User: The target is ubiquitin-related modifier 1 homolog from Dictyostelium discoideum. The site puts a lysine-rich loop and a few acidic side chains beside a patch of leucine and isoleucine. How can one nanobody suit both the charged and the greasy parts?

Target: MKVKIELSGGLELLFDKKKVHEIEFSDKNEIPLKDLILYMRDNLLKERSELFVVDDTVRPGILVLINDADWELFGGISYNVEDKDTIIFISTLHGG

Starting nanobody: DVQLVESGGGLVQPGGSLRLSCVASGFSISDGDGGWVRQAPGKGLEWVSYILSSGFTVYADSVEGRFAISRDNAKNTLYLQMNRLKPEDTAVYYCAKEYVDPDDDPDYVEWIAGQGTQVTVSS

Backbone model:
Amino acid sequence: MKVKIELSGGLELLFDKKKVHEIEFSDKNEIPLKDLILYMRDNLLKERSELFVVDDTVRPGILVLINDADWELFGGISYNVEDKDTIIFISTLHGG
Amino acid sequence: DVQLVESGGGLVQPGGSLRLSCVASGFSISDGDGGWVRQAPGKGLEWVSYILSSGFTVYADSVEGRFAISRDNAKNTLYLQMNRLKPEDTAVYYCAKEYVDPDDDPDYVEWIAGQGTQVTVSS
Repeated sequence: MKVKIELSGGLELLFDKKKVHEIEFSDKNEIPLKDLILYMRDNLLKERSELFVVDDTVRPGILVLINDADWELFGGISYNVEDKDTIIFISTLHGG
Repeated sequence: DVQLVESGGGLVQPGGSLRLSCVASGFSISDGDGGWVRQAPGKGLEWVSYILSSGFTVYADSVEGRFAISRDNAKNTLYLQMNRLKPEDTAVYYCAKEYVDPDDDPDYVEWIAGQGTQVTVSS
């Protein structure tokens, strides 16, 4: 399966300024969104994991869109990511 | 060559309105995400609002329902309509835009910003 991840609102800074990540899971037809988020933490994230992940889900204040719709319409963290899904993570960062 | 120019700031009484404009030069305002950030005196930068390339809009809790972000692709301009202004909205407002150099990897982005425009809300 092939998934497109997009980072907005400054989240890309945590990923070395890479906004778009296309990931292939060659032996799977779907994965839980929770597992995708943890994969990103463990394999793509470059710094300060607490600014992205808290308690095996996204930090409060991060919006998640699945194919341009709010993830809550699909069950939120319980969604199973499918082939060709686009997942957008948007942070409302504030200054530091 | 690549530039953002903000305008529309000023002094306004509480409850008033201002419309900020941001004109882009050297690239299209519709390519990538854009938004407004502000810096109040003695504070860090705070994101106020985003508009994604798809047109999806996001607002900080402190401005939701009072501010409206929009863009006009024909004028290559990003707008922030600010209504029911409060003293707490006093800040320098910067237009910020994603930019990808045509010669660089399109998966990586840089943010560019203008010079800022001062908004002062005071009696």

Reply: All the complexes here are computed models, so every outcome is a prediction rather than a measurement. With each chain numbered sequentially, binder Tyr50, Leu52, Phe56 and Val58 start against the patch around target Leu63, Leu65 and Ile90. Binder residues 107 to 110 run along target Lys17 to Val20.

User: The first mutant changes binder Phe56 to Ala, Asp107 to Tyr, Tyr108 to Glu and Val109 to Arg. Phe56 rests on target Leu65 and Ile90, and the others line the lysine loop. What happens?

Reply: The set is predicted to be very harmful, so the starting design remains the parent, the one that receives new edits. No reliable pose emerges. Arginine near lysines may be unfavorable, but the edits cannot be separated.

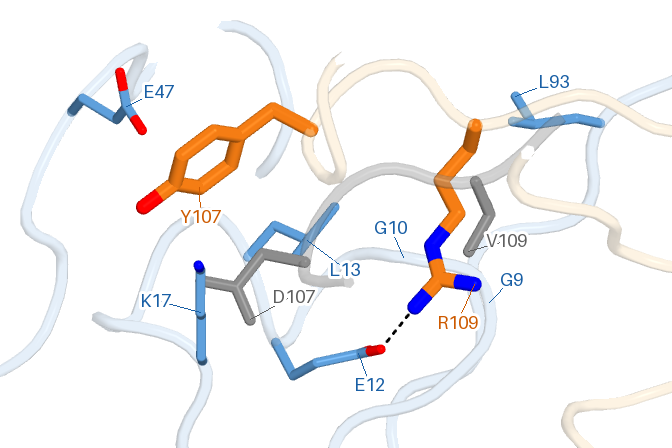
Val109 to Arg and Asp107 to Tyr, with the old binder overlaid on the new pose, showing old side chains in gray, new in orange, and target residues including Glu12 and Lys17 in blue. Here and below, any dashes link polar atoms that lie close in one sampled model; the text follows the consensus of the predictions, so the two can differ.

User: What about binder Phe56 to Leu, Val58 to Ile, Val100 to Tyr and Trp111 to Thr? Phe56 touches target Leu65 and Ile90, Val58 touches Leu63 and Thr92, Val100 has no steady partner, and Trp111 hydrogen-bonds to Glu12.

Reply: Together they are predicted to boost binding, and this becomes the parent. Leu56 lies against target Asp68. Ile58 grazes the hydrophobic patch, while Tyr100 and Thr111 just reach target Lys19 and Glu12, respectively. These light contacts do not clearly explain the gain.

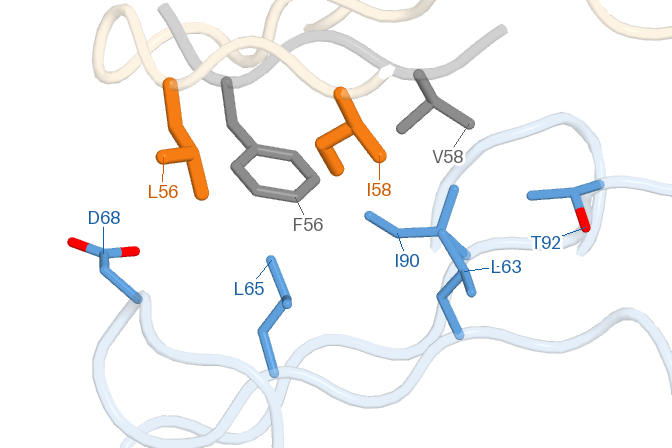
Val58 to Ile and Phe56 to Leu, with target Leu63, Leu65, Asp68 and Ile90.

User: Next, binder Asp33 to Met and Asp104 to Leu. Asp33 hydrogen-bonds to target Ser8 and forms a salt bridge with Lys19; Asp104 has no lasting contact.

Reply: The pair is predicted to be helpful, and both carry forward. Met33 settles against target Ser8 and Ile90, binder Tyr100 now leans on target Lys19, and Leu104 finds no steady partner. Extra nonpolar contact may outweigh the lost salt bridge, though either edit could be responsible.

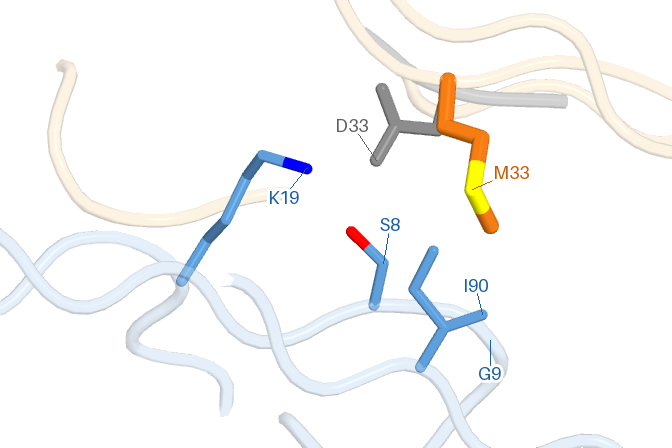
Asp33 to Met, with target Ser8, Lys19 and Ile90.

User: Consider binder Gly32 to Leu, Met33 to Asp, Pro102 to Glu and Asp107 to Gly. Gly32 and Pro102 lack steady contacts, Met33 touches target Ser8 and Ile90, and Asp107 pairs its backbone with target Lys19 and Val20.

Reply: This is predicted to diminish binding sharply, and the parent stays. The binder cannot be placed with confidence. Flexible glycine might loosen the backbone pairing, among other possible causes.

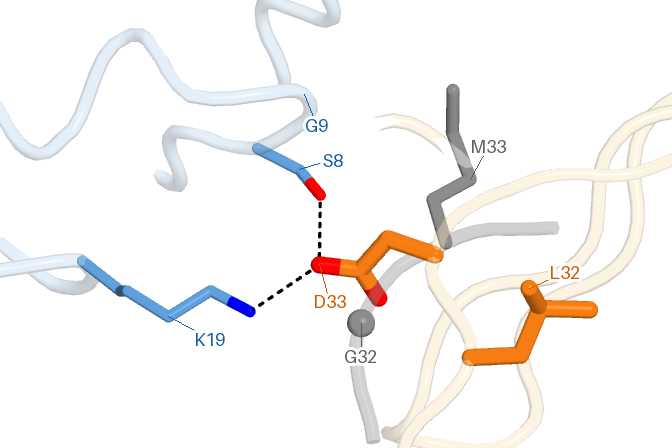
Met33 to Asp and Gly32 to Leu, overlaid on the new pose, with target Ser8, Gly9 and Lys19.

User: And binder Leu56 to Tyr, Glu98 to Leu, Asp107 to Glu and Val109 to Tyr? Leu56 touches target Asp68, Glu98 bonds with target Ser8 and Lys19, and the other two pair with the lysine loop's backbone.

Reply: These are predicted to be severely damaging and are dropped. There is no dependable pose to inspect, but leucine cannot keep the salt bridge to target Lys19, which may contribute.

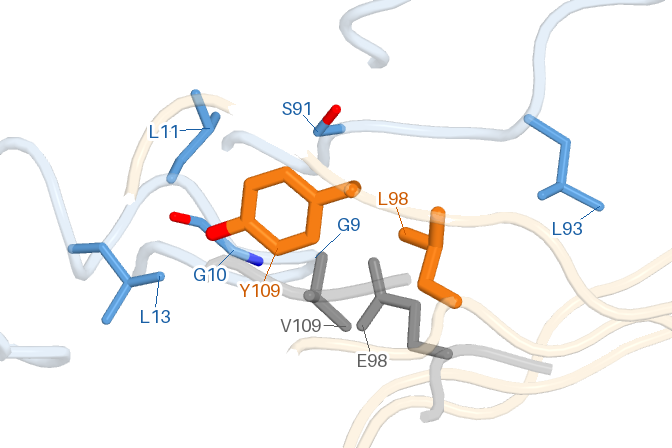
Val109 to Tyr and Glu98 to Leu, overlaid on the new pose, with target Gly9, Leu11 and Leu93.

User: Take binder Met33 to Thr, Glu98 to Gln, Asp107 to Met and Val109 to Asn. Met33 meets target Ser8 and Ile90, and the other three all contact target Lys19.

Reply: The combination is predicted to be very harmful and is not kept. Its placement is uncertain. Removing two negative charges near the lysines plausibly weakens the attraction.

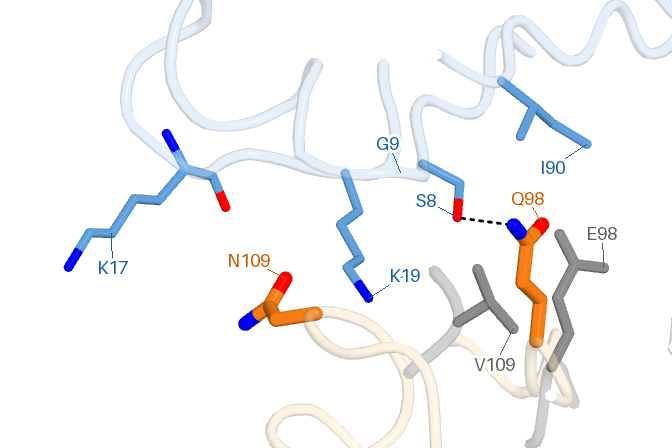
Glu98 to Gln and Val109 to Asn, overlaid on the new pose, with target Ser8, Lys17 and Lys19.

User: How about binder Met33 to Val and Leu52 to Phe? Met33 rests on target Ser8 and Ile90, while Leu52 skims Leu65, Asp68, Ile88 and Ile90.

Reply: They are predicted to diminish binding greatly, leaving the parent unchanged and giving no trustworthy pose. Valine may lack reach, or phenylalanine may crowd the patch.

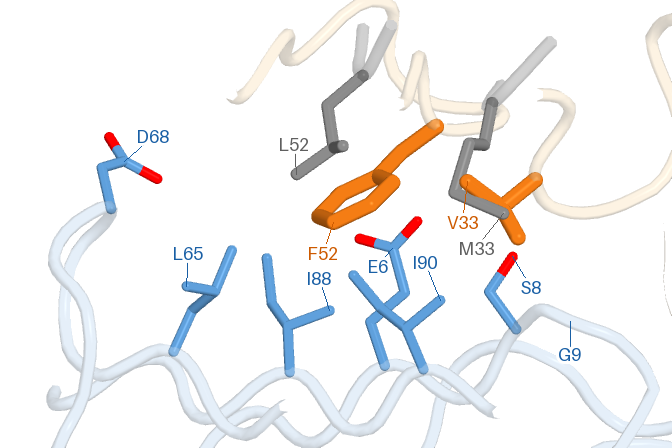
Leu52 to Phe and Met33 to Val, with target Ser8, Leu65, Ile88 and Ile90.

User: What does binder Tyr108 to Trp do alone? The tyrosine lies along target Lys17 and Lys18.

Reply: It is predicted to be highly damaging, so tyrosine stays. Tryptophan keeps both lysine contacts and adds a hydrogen bond to the backbone of target Asp16, so the contacts do not explain the loss.

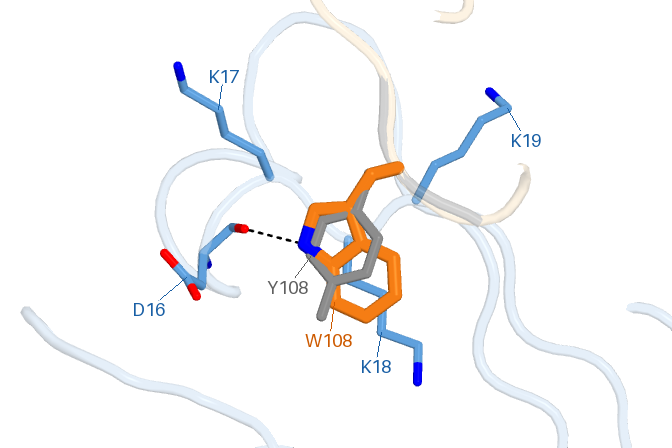
Tyr108 to Trp, with target Asp16, Lys17 and Lys18.

User: And binder Val109 to Glu? Valine sits against target Glu12 and Lys19, with a backbone hydrogen bond to Lys17.

Reply: That edit is predicted to be very harmful and is discarded. The binder adopts a different pose, in which Glu109 has no steady contact. Repulsion from target Glu12 may matter more than attraction to the lysines.

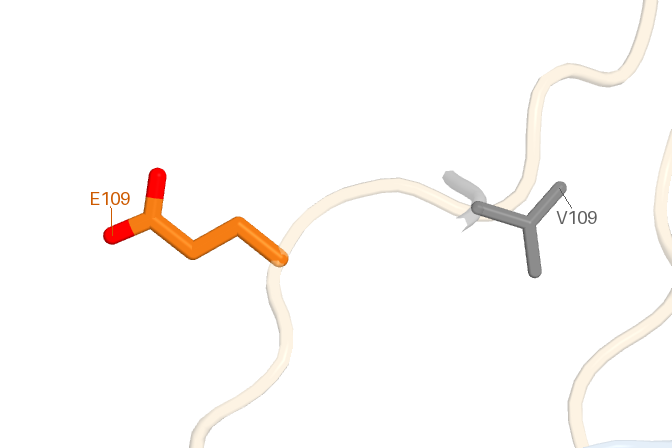
Val109 to Glu, overlaid on the new pose, with no target residue near enough to draw.

User: Next are binder Leu52 to Ser, Glu98 to Asn, Tyr100 to Trp and Tyr108 to Trp. Leu52 brushes the hydrophobic patch, Glu98 and Tyr100 touch target Lys19, and Tyr108 touches Lys17 and Lys18.

Reply: The group is predicted to diminish binding steeply, and the parent stands. No clear pose results. Trp108, already unfavorable alone, could be enough to account for the loss.

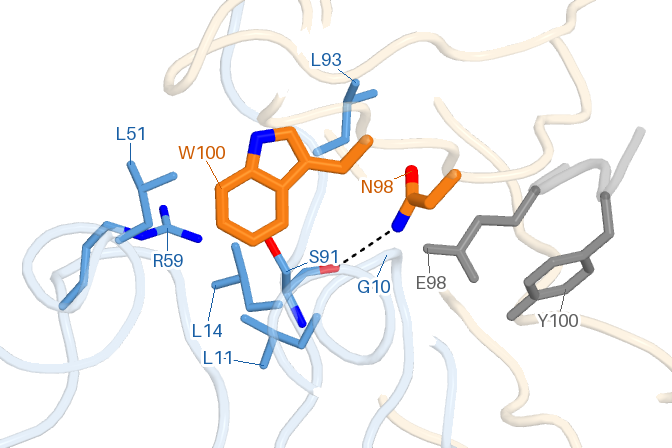
Tyr100 to Trp and Glu98 to Asn, overlaid on the new pose, with target Leu11, Leu14 and Arg59.

User: What of binder Met33 to Asp, Leu56 to Lys, Tyr100 to Val and Tyr108 to Asp? Met33 contacts target Ser8 and Ile90, Leu56 contacts Asp68, and the tyrosines contact the lysine loop.

Reply: They are predicted to be severely damaging, and none is retained. The model finds no convincing arrangement. Shorter side chains may give up packing against target Ile90 and the lysines' hydrocarbon stems.

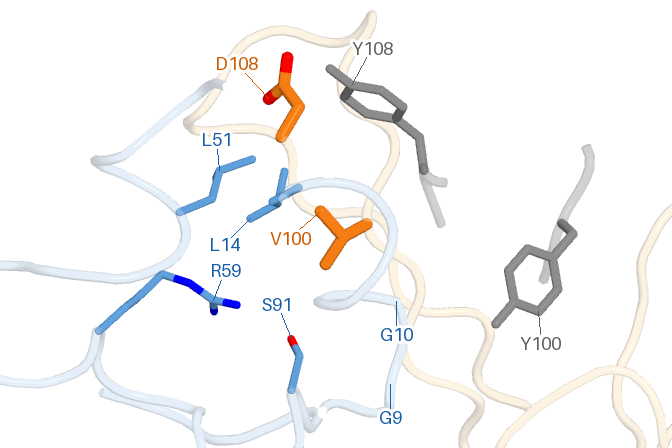
Tyr100 to Val and Tyr108 to Asp, overlaid on the new pose, with target Gly9, Leu14 and Arg59.

User: Now binder Leu56 to Lys and Glu110 to Asp. Leu56 touches target Asp68; Glu110 lies against target Lys17 and forms a salt bridge with it.

Reply: These are predicted to be harmless but bring no clear gain, so the parent stays. Lys56 touches target Leu65 and Asp68, and the shorter Asp110 keeps the salt bridge without the packing. Charge may matter more than length at 110.

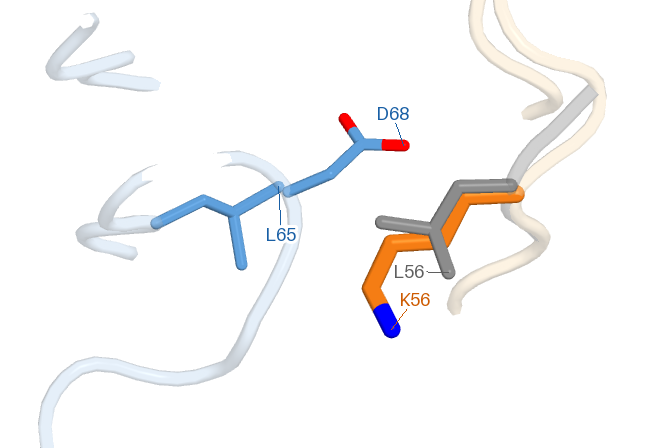
Leu56 to Lys, with target Leu65 and Asp68.

User: Suppose binder Met33 to Leu accompanies Glu110 to Asp. Met33 touches target Ser8 and Ile90, and Glu110 pairs with Lys17.

Reply: The pair is predicted to be tolerated, about level with the parent, and is not adopted. Leu33 touches the same residues and Asp110 holds the salt bridge, which probably explains why so little changes.

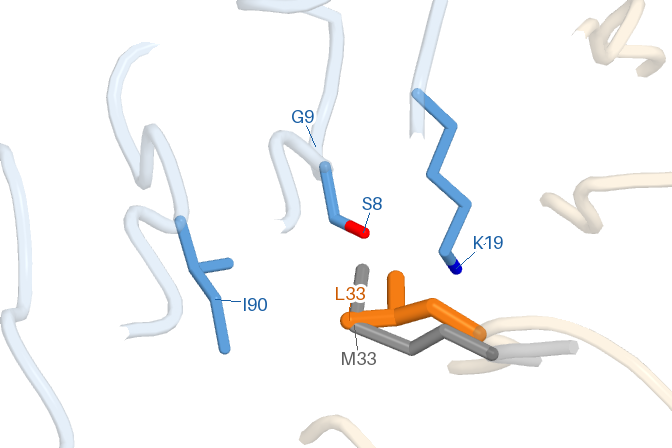
Met33 to Leu, with target Ser8 and Ile90.

User: And binder Met33 to Phe, Leu56 to Lys, Asp105 to Pro and Glu110 to Asp? Asp105 has no steady contact; Met33 meets target Ser8 and Ile90, Leu56 meets Asp68, and Glu110 meets Lys17.

Reply: This set is predicted to be harmful and is left behind. Phe33 adds contact with target Gly9, Lys56 hydrogen-bonds to the backbone of target Asp68, Asp110 keeps its bridge, and Pro105 has no partner. Since the edits at 56 and 110 are tolerated together, suspicion falls on Phe33 or Pro105.

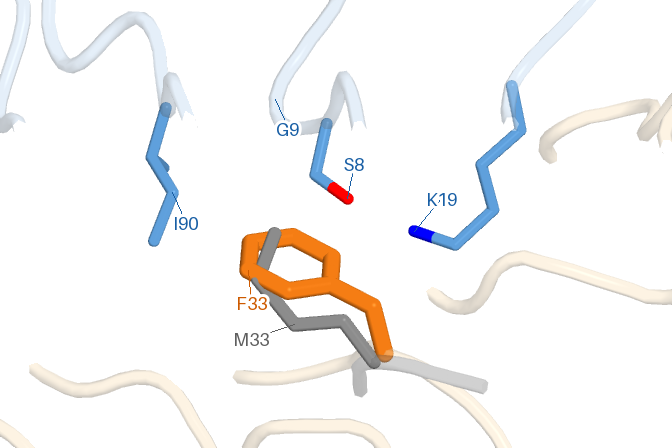
Met33 to Phe, with target Ser8, Gly9 and Ile90.

User: What about binder Asp105 to Pro by itself, at a position without steady target contact?

Reply: It is predicted to be slightly advantageous and joins the parent. Proline has no steady contact either, but binder Ser54 gains a hydrogen bond to target Asp68 and Tyr108 reaches target Asp16. Binder Trp47 and Tyr100 lose their packing on target Leu63 and Lys19. Proline may stiffen the binder's loop, and Phe33 becomes the likelier problem in the previous mutant.

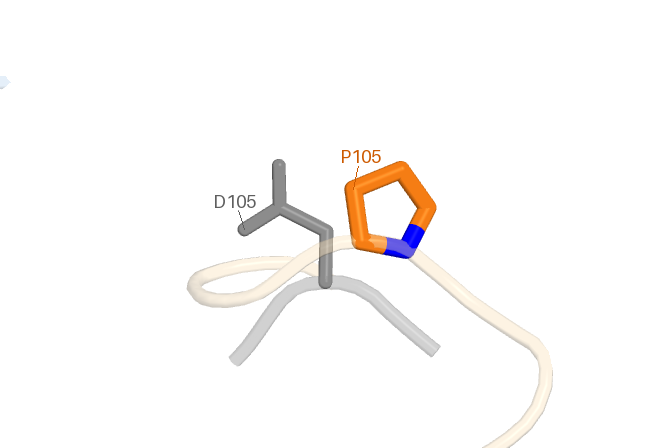
Asp105 to Pro, with no target residue near enough to draw.

User: Take binder Tyr108 to Pro and Val109 to Ile. Tyr108 covers target Asp16 to Lys18, and Val109 contacts Glu12, Lys17 and Lys19.

Reply: The two are predicted to diminish binding greatly and are rejected. The pose is unresolved. Proline removes the aromatic ring and may distort the paired backbone, though isoleucine could contribute too.

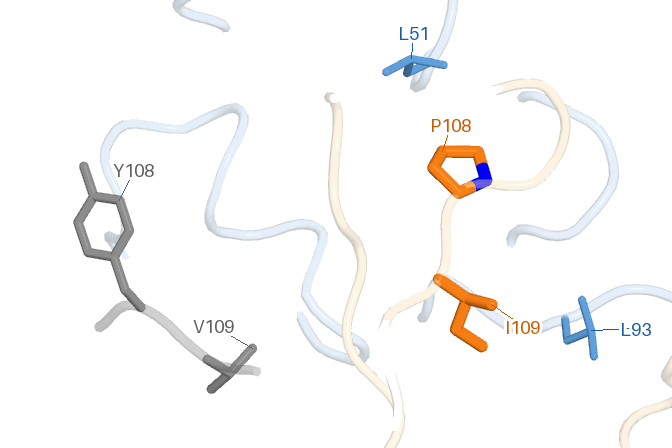
Tyr108 to Pro and Val109 to Ile, overlaid on the new pose, with target Leu51 and Leu93.

User: How does binder Leu52 to Asn fare? In this parent, the leucine rests on target Ile90.

Reply: It is predicted to be very damaging, so leucine remains. No credible pose appears. A polar amide of similar size probably makes a poor partner for this greasy surface.

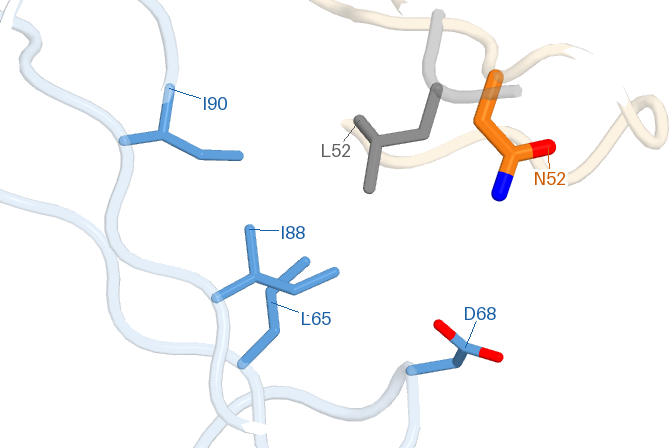
Leu52 to Asn, with target Leu65, Ile88 and Ile90.

User: And binder Tyr50 to Trp? This tyrosine also touches target Ile90.

Reply: The edit is predicted to diminish binding and is not kept. Trp50 instead touches target Gly9 and hydrogen-bonds to the backbone of Ser91, while binder Ser54 and Leu56 lose their hold on target Asp68. The larger ring may shift the binder across the patch.

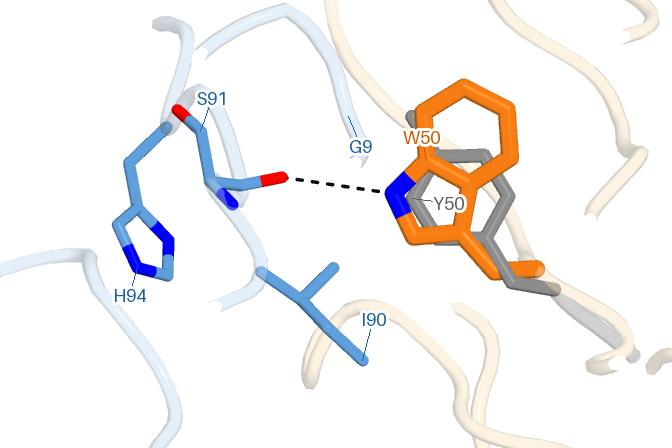
Tyr50 to Trp, with target Gly9, Ile90 and Ser91.

User: What about binder Val109 to Gln and Thr111 to Asn? Val109 touches target Glu12 and Lys19 and pairs with the Lys17 backbone; Thr111 only grazes Glu12.

Reply: They are predicted to be very harmful, and the parent stays. Both amides hydrogen-bond to target Glu12, and Gln109 still touches Lys19, but the backbone bond to Lys17 disappears. The new bonds apparently do not repay that loss.

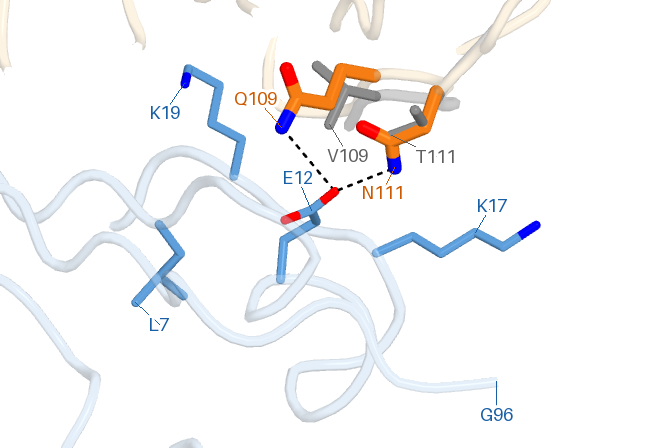
Val109 to Gln and Thr111 to Asn, with target Glu12, Lys17 and Lys19.

User: Which design comes out best overall?

Reply: It carries Asp33 to Met, Phe56 to Leu, Val58 to Ile, Val100 to Tyr, Asp104 to Leu, Asp105 to Pro and Trp111 to Thr. Together these are predicted to boost binding greatly over the start, with moderate confidence in the modelled interface.

Final nanobody: DVQLVESGGGLVQPGGSLRLSCVASGFSISDGMGGWVRQAPGKGLEWVSYILSSGLTIYADSVEGRFAISRDNAKNTLYLQMNRLKPEDTAVYYCAKEYYDPDLPPDYVETIAGQGTQVTVSS

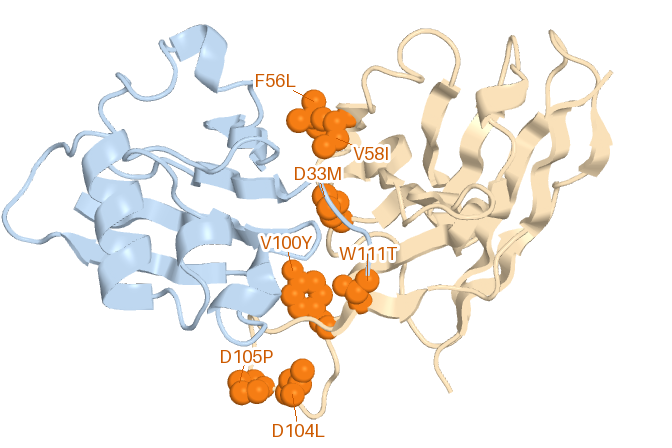
The whole final complex, with the target pale blue, the binder pale orange, and side chains that differ from the start as orange spheres.

User: So what does this target want from a binder?

Reply: Along the target's lysine loop, the predictions favor backbone pairing through binder Asp107 and Val109, with tyrosine between them and a compact, nonpolar side chain at 109. They also favor keeping acids at 98 and 110, facing target Lys19 and Lys17. Either Glu or Asp serves at 110, while the evidence for 98 and 107 comes only from combined edits.

Around target Ile90, they favor binder Met or Leu at 33, Tyr at 50 and Leu at 52. Position 56, by target Asp68, accepts Leu or Lys, and proline at 105 appears to help slightly without direct contact.

The predictions argue against tryptophan at 50 or 108, asparagine at 52, and glutamate or probably other polar residues at 109. They favor preserving the existing backbone pairing and nonpolar packing over trading either for new side-chain hydrogen bonds.